The target is an enzyme related to lactoylglutathione lyase from an unclassified Rathayibacter, possibly one domain of it: MSFTSLRIVTDDLEGLVAFYEKVIGRPAERPAPVFAQFTGAGATLAIAHTATVGMLHGAVAPASNHSVLLEFEVADVDRAFTELGPGSEDVVLAPTTMPWGNRSALVRDPDGNVVNLFSRPARPGPPPTPSSGHDR

The starting design is a 77-residue minibinder: MSKKERSKRLTEASVEAARLFAIANGGDVTEDNPAKMMPPLSEPGVVLIQFEKKGKIKIIKVPIKKFRKLIEELFNQ

Folding the sequences together gives this model.
Amino acid sequence: MSFTSLRIVTDDLEGLVAFYEKVIGRPAERPAPVFAQFTGAGATLAIAHTATVGMLHGAVAPASNHSVLLEFEVADVDRAFTELGPGSEDVVLAPTTMPWGNRSALVRDPDGNVVNLFSRPARPGPPPTPSSGHDR
Amino acid sequence: MSKKERSKRLTEASVEAARLFAIANGGDVTEDNPAKMMPPLSEPGVVLIQFEKKGKIKIIKVPIKKFRKLIEELFNQ
């Protein structure tokens, strides 16, 4: 068994696609106008229009996720946050070093899904030794 | 045409394309029981279309190129 994909069902497909293209840093694959996906070394993030699931009221609803965070490990949280440029109303947490050591920023996508951009702490190491022999 | 209007029309054309493929395969498609679409997550190059036929759930595989072509034809009507 493997975790294959997470699929977001939305009425604002192009808005979500634009958001995740910025987060991920590459264009989405578009198998059809009602689908988008980001494939990678692990699971796929998929985005599909509500039209693809029919009239499944109550079973799957757009913009109603209150419990699942989408988490993306990035090299530089502060830079990723700045380049994403979220409006103030979409910032849940500006870049912050958490008590467990990760750097984290939490932002809402256009449907209100909370997205965690995080990096793990670099292992501490000595500063590079100066090459000249001066001590400064 | 605005980007929002274009997206809406493409979505409507996609739904109609799925309906037409289902009907061509004997599907009992209604507004209350529409054809459903699955992306090519586990089977690249196809869209899965699910519909009811005589009280049973049927799934067909439609090549993505064929599905897109019908969407374009419907969009341009």

The site combines a target loop, R30 to V34, with strand residues including R7, F35 and A46 and a helical stretch from A51 to L56. The binder's two helices flank the target loop, while binder residues 36 to 41 run past the strands and helical stretch. All structures and changes in binding described here come from computation, with no laboratory measurement.

## Step 1: V15A and R68Q

Together, V15A and R68Q are expected to hurt badly. In the starting design, binder R68, on the second helix, hydrogen-bonds to the backbone of target R30 and P31, while V15 only grazes target A51. The shorter glutamine may not reach that backbone, but the mutant cannot be placed reliably.

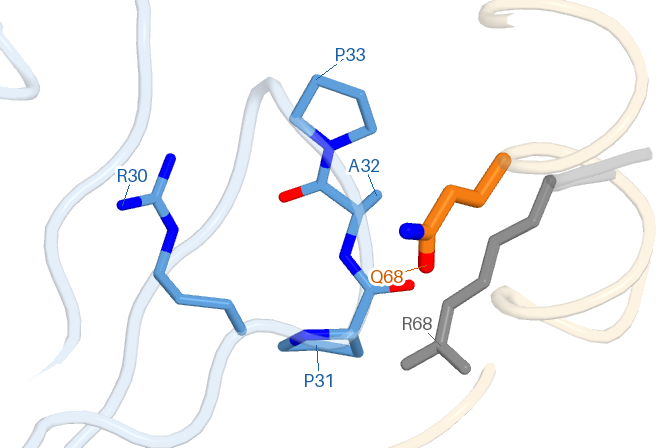
Close-up of R68Q near target R30 to P33, with the old side chain gray, the new one orange and target residues blue. In every panel, a dashed line is a polar contact in that particular model; the text counts only contacts that most of the models share.

## Step 2: K36I and V47P

This pair is predicted to bind worse. Binder K36 and V47, both on strands, lie against target V53 and F35, respectively. No dependable complex emerges, though proline, which lacks a backbone NH, plausibly disrupts its strand.

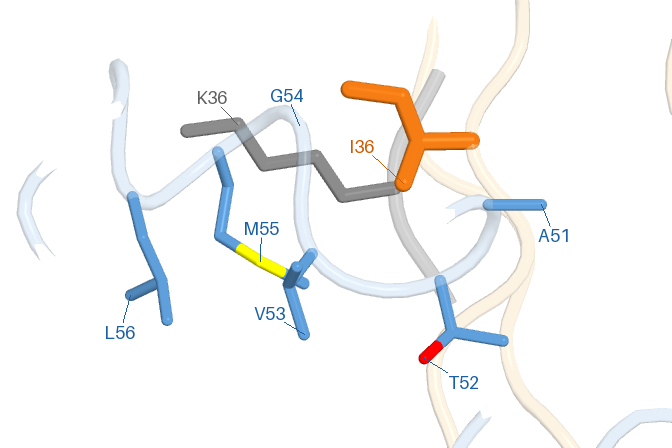
Close-up of K36I beside target A51 to L56.

## Step 3: M38W and K66E

The predicted effect of M38W with K66E is positive, making this the current lead. Binder M38 only brushes target R7 and F35, whereas tryptophan rests against target R7, M55 and L56. Its broad ring suits both arginine and hydrophobic neighbours. Position 66 has no persistent target contact either way, so W38 is the likelier cause.

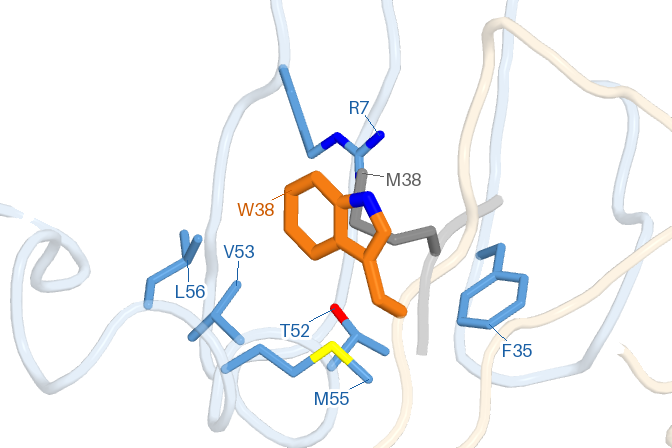
Close-up of M38W with target R7, F35, M55 and L56.

## Step 4: S7Q and L10M

These first-helix mutations are expected to hurt. Binder S7 skims target E14, and L10 sits against target P33. Flexible methionine may fit that proline less snugly, but the mutant's placement is too uncertain to tell.

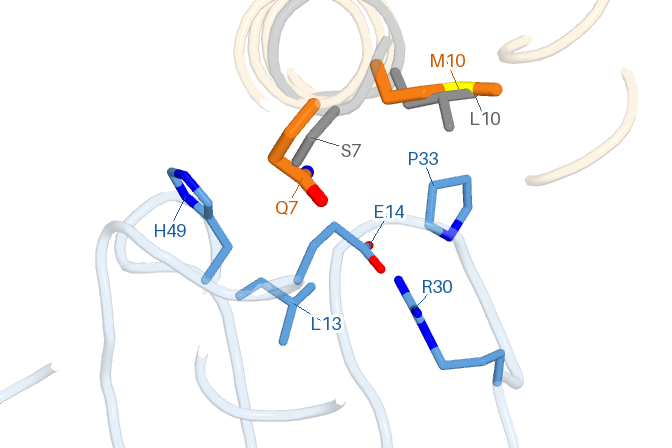
Close-up of S7Q and L10M near target E14, R30 and P33.

## Step 5: I49F and I71A

Predicted binding is essentially unchanged by I49F with I71A, and neither is kept. Binder position 49 makes no lasting target contact, and alanine at 71 still reaches target P33, suggesting that bulk there is dispensable.

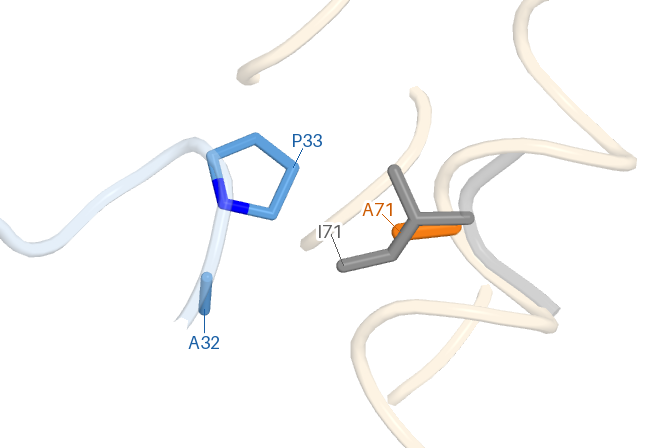
Close-up of I71A with target A32 and P33.

## Step 6: W38Y and F67I

With W38Y and F67I, the design is predicted to bind much worse. Both shrink an interface aromatic: binder W38 against target R7, M55 and L56, and F67 against target A32. Either could be responsible, and the model offers no trustworthy arrangement to inspect.

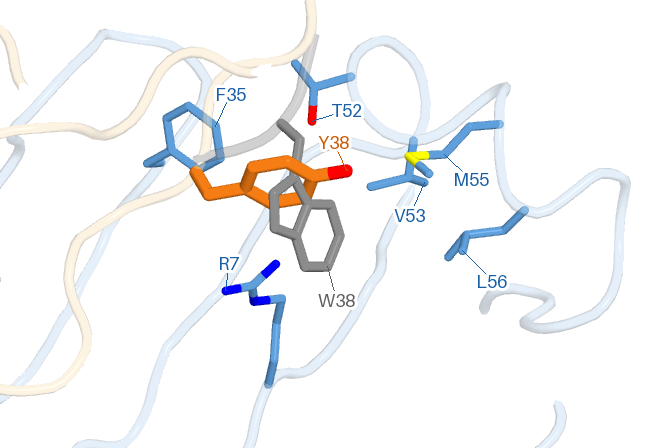
Close-up of W38Y near target R7, M55 and L56.

## Step 7: S7R and P39F

S7R and P39F are expected to help greatly, and become part of the current lead. The new binder arginine forms a salt bridge with target E14. In the binder loop, F39 keeps proline's backbone hydrogen bond to target R7 and its contact with F35, and adds target A32, V34 and T52. The ring appears to fill a largely nonpolar hollow, although both mutations may contribute.

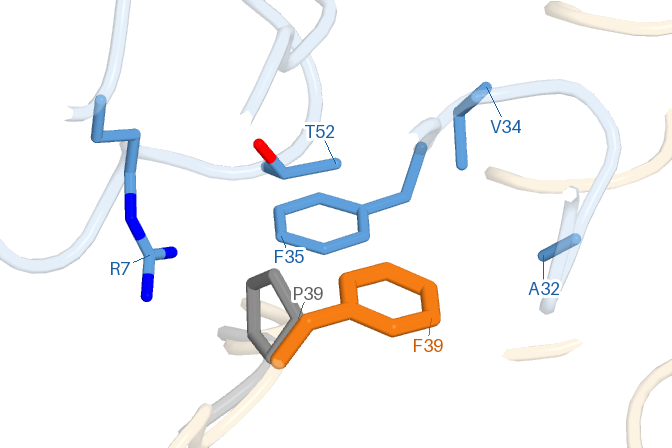
Close-up of P39F among target R7, A32, V34, F35 and T52.

## Step 8: L10F and F39W

The predicted effect of L10F with F39W is strongly negative. Both larger side chains keep their predecessors' partners, but binder F67 loses target A32 and R68 stops leaning on target P31. The extra bulk may push the second helix away.

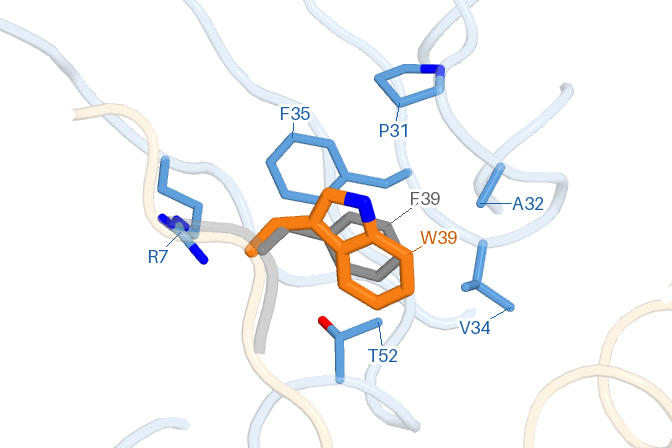
Close-up of F39W among target R7, A32, V34, F35 and T52.

## Step 9: S14T and L41I

This pair makes little predicted difference and is not retained. Binder T14 meets target V34 as serine does. In the binder loop, I41 trades target F35, T44 and A46 for S5, so this position seems to tolerate some rearrangement.

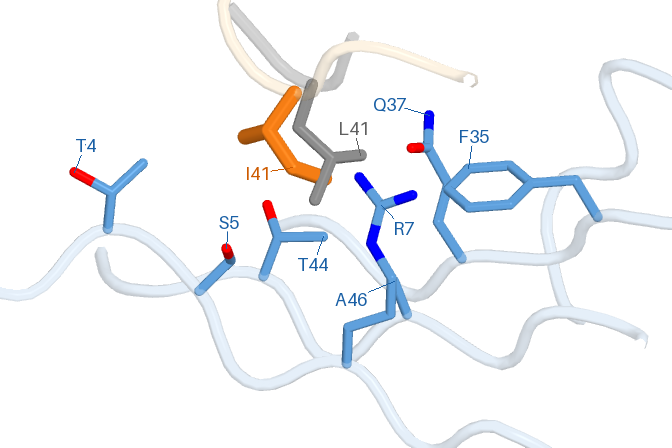
Close-up of L41I with target S5, F35, T44 and A46.

## Step 10: T11N and M37S

T11N and M37S are expected to hurt severely. Binder T11 nestles against target V34 and H49, and M37 against target T52. Both replacements offer less nonpolar surface, a possible explanation that the unresolved complex cannot confirm.

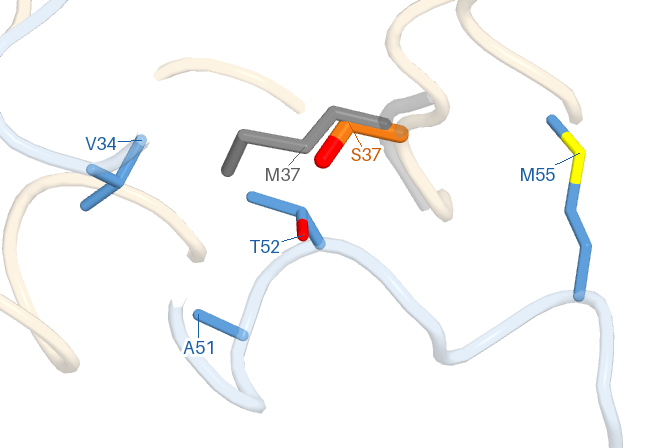
Close-up of M37S near target V34, A51, T52 and M55.

## Step 11: L41F and I71V

The design carrying L41F and I71V is predicted to bind worse. Binder F41 adds target S5 and R7 to leucine's partners, and V71 retains target P33, but R68 no longer rests on target P31. Touching more residues need not mean fitting better.

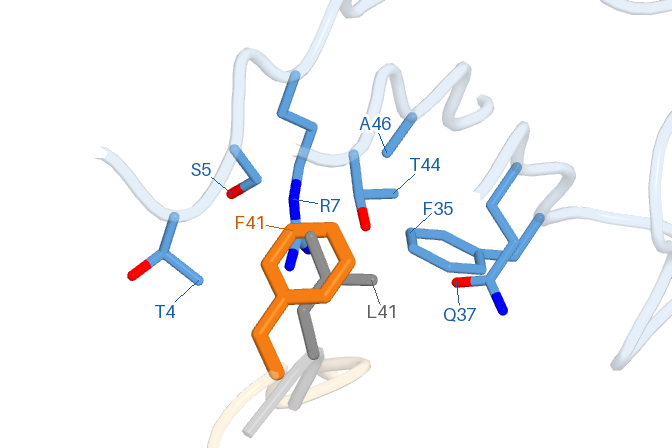
Close-up of L41F with target S5, R7, F35, T44 and A46.

## Step 12: V15A and W38R

For V15A with W38R, the predicted effect is sharply negative. No reliable complex forms in the model. Arginine would replace the ring covering target M55 and L56 and bring positive charge near target R7. However, V15A also features in step 1 and may itself be harmful.

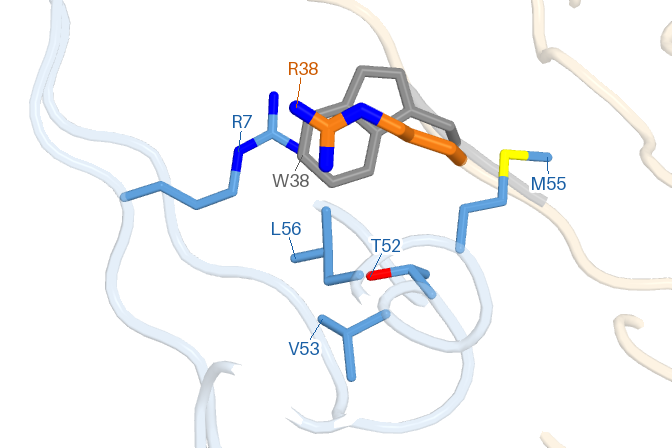
Close-up of W38R near target R7, M55 and L56.

## Step 13: R7W and F39L

Combining R7W and F39L is expected to hurt. Binder W7 touches target E14, R30 and P33 but cannot form the salt bridge. L39 keeps the backbone hydrogen bond yet loses target A32 and V34, suggesting that leucine underfills the hollow.

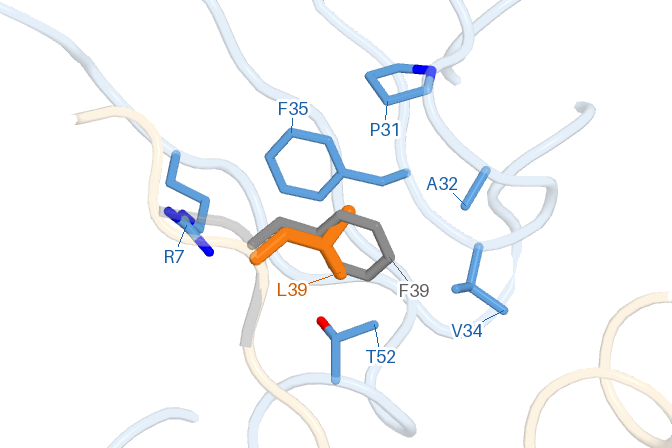
Close-up of F39L among target R7, A32, V34, F35 and T52.

## Step 14: R7Y and K36Y

With R7Y and K36Y, the design is predicted to bind better and becomes the current lead. Binder Y7 stays against target E14 without a salt bridge, so that charge pair appears inessential. Y36 keeps lysine's contacts with target G54 and M55 and adds H57, a suitable partner for an aromatic ring and a plausible source of the gain.

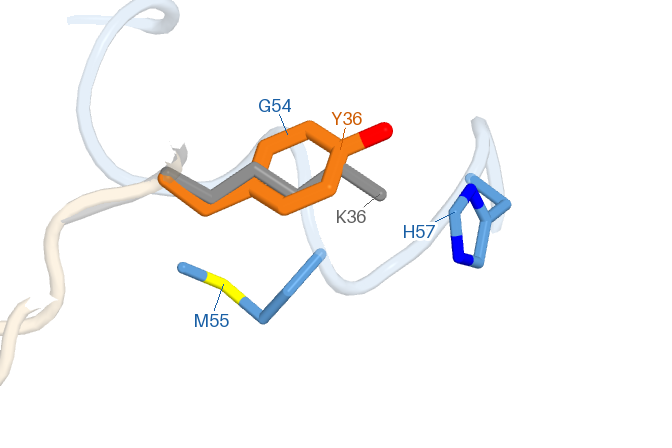
Close-up of K36Y with target G54, M55 and H57.

## Step 15: F39M and L41F

These two loop mutations are expected to hurt considerably. Binder M39 gains target P31 but gives up A32, V34 and T52, while F41 gains target S5 but leaves F35 and A46. Methionine seems a poor substitute for the flat ring, though L41F may share the blame.

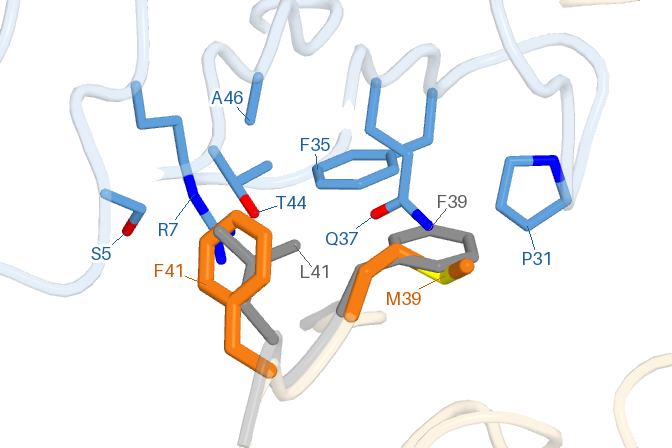
Close-up of F39M and L41F with target S5, R7, P31, F35 and T44.

## Step 16: L10T and W38Y

L10T with W38Y gives a design predicted to bind far worse. Binder T10 still touches target P33, and Y38 reaches target R7, M55 and L56, although Y36 loses target H57. These modest shifts do not readily explain so large a drop.

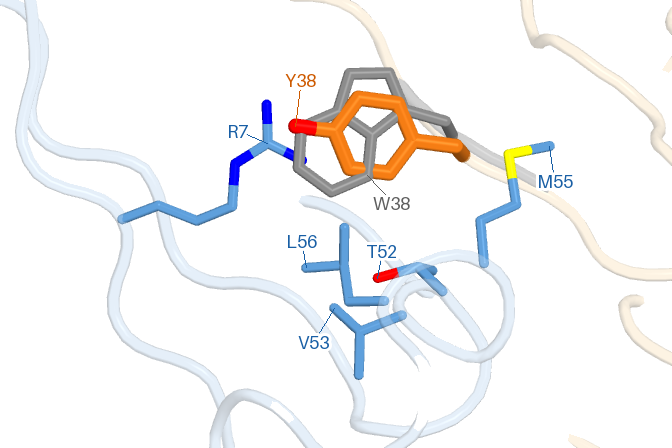
Close-up of W38Y with target R7, M55 and L56.

## Step 17: Y7I and L41I

The predicted effect of Y7I with L41I is neutral, so the current lead stands. Binder I7 still meets target E14, suggesting that no ring is needed there, and I41 again shifts to target S5.

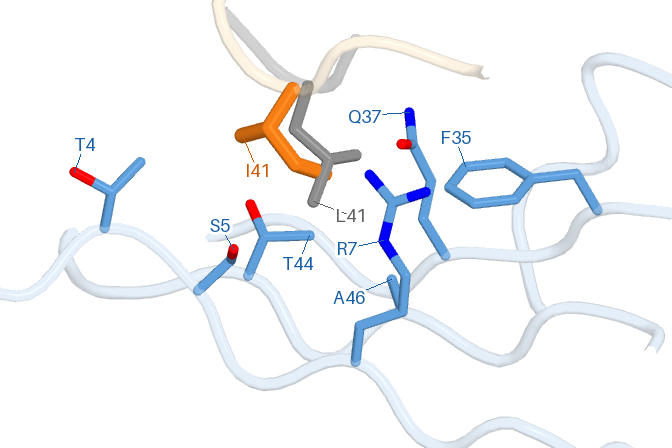
Close-up of L41I with target S5, F35, T44 and A46.

## Step 18: I64A and R68F

Together, I64A and R68F are expected to hurt greatly. Binder A64 scarcely reaches target P31, and F68 moves to target P33, lacking arginine's hydrogen bond to the P31 backbone. New contacts from binder Y7 apparently cannot offset this looser hold on the loop.

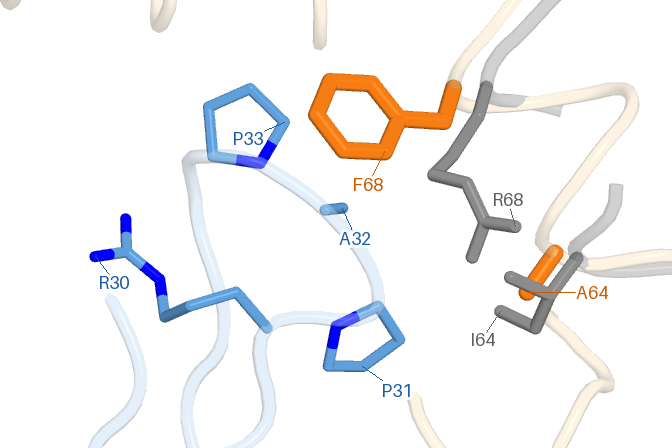
Close-up of R68F and I64A beside target R30 to P33.

## What the predictions favor

The best design comes from step 14, carries S7Y, K36Y, M38W, P39F and K66E, and is predicted to bind far better than the start: MSKKERYKRLTEASVEAARLFAIANGGDVTEDNPAYMWFPLSEPGVVLIQFEKKGKIKIIKVPIKEFRKLIEELFNQ

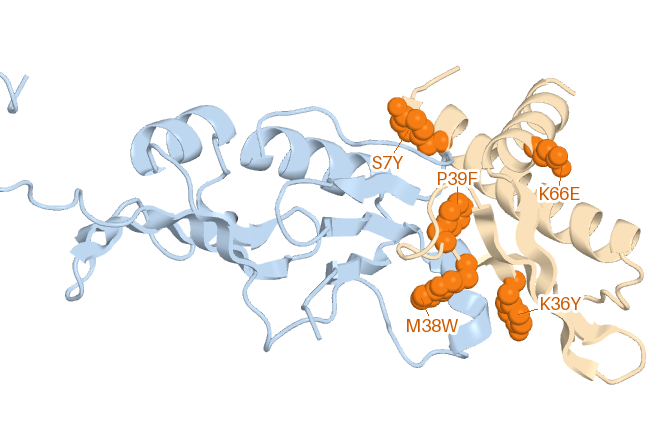
The whole final complex, with the target pale blue, the binder pale orange and side chains that differ from the start as orange spheres.

Because mutations come in pairs, individual preferences remain inferences. The predictions favor an aromatic core on the binder: Y36 against target G54, M55 and H57, W38 against target R7 and M55, and F39 among target A32, V34, F35 and T52. Around it, they favor retaining the largely nonpolar contacts of binder L10, T11, M37, I64 and F67, with R68 donating a hydrogen bond to the target loop's backbone.

Binder position 7 accepts arginine, tyrosine or isoleucine beside target E14, position 41 accepts leucine or isoleucine, and position 71 can be small. The changes to avoid, each seen only in designs with poorer predicted binding, are replacing binder L10, W38, F39 or R68, shrinking V15, and placing phenylalanine at 41 or proline at 47.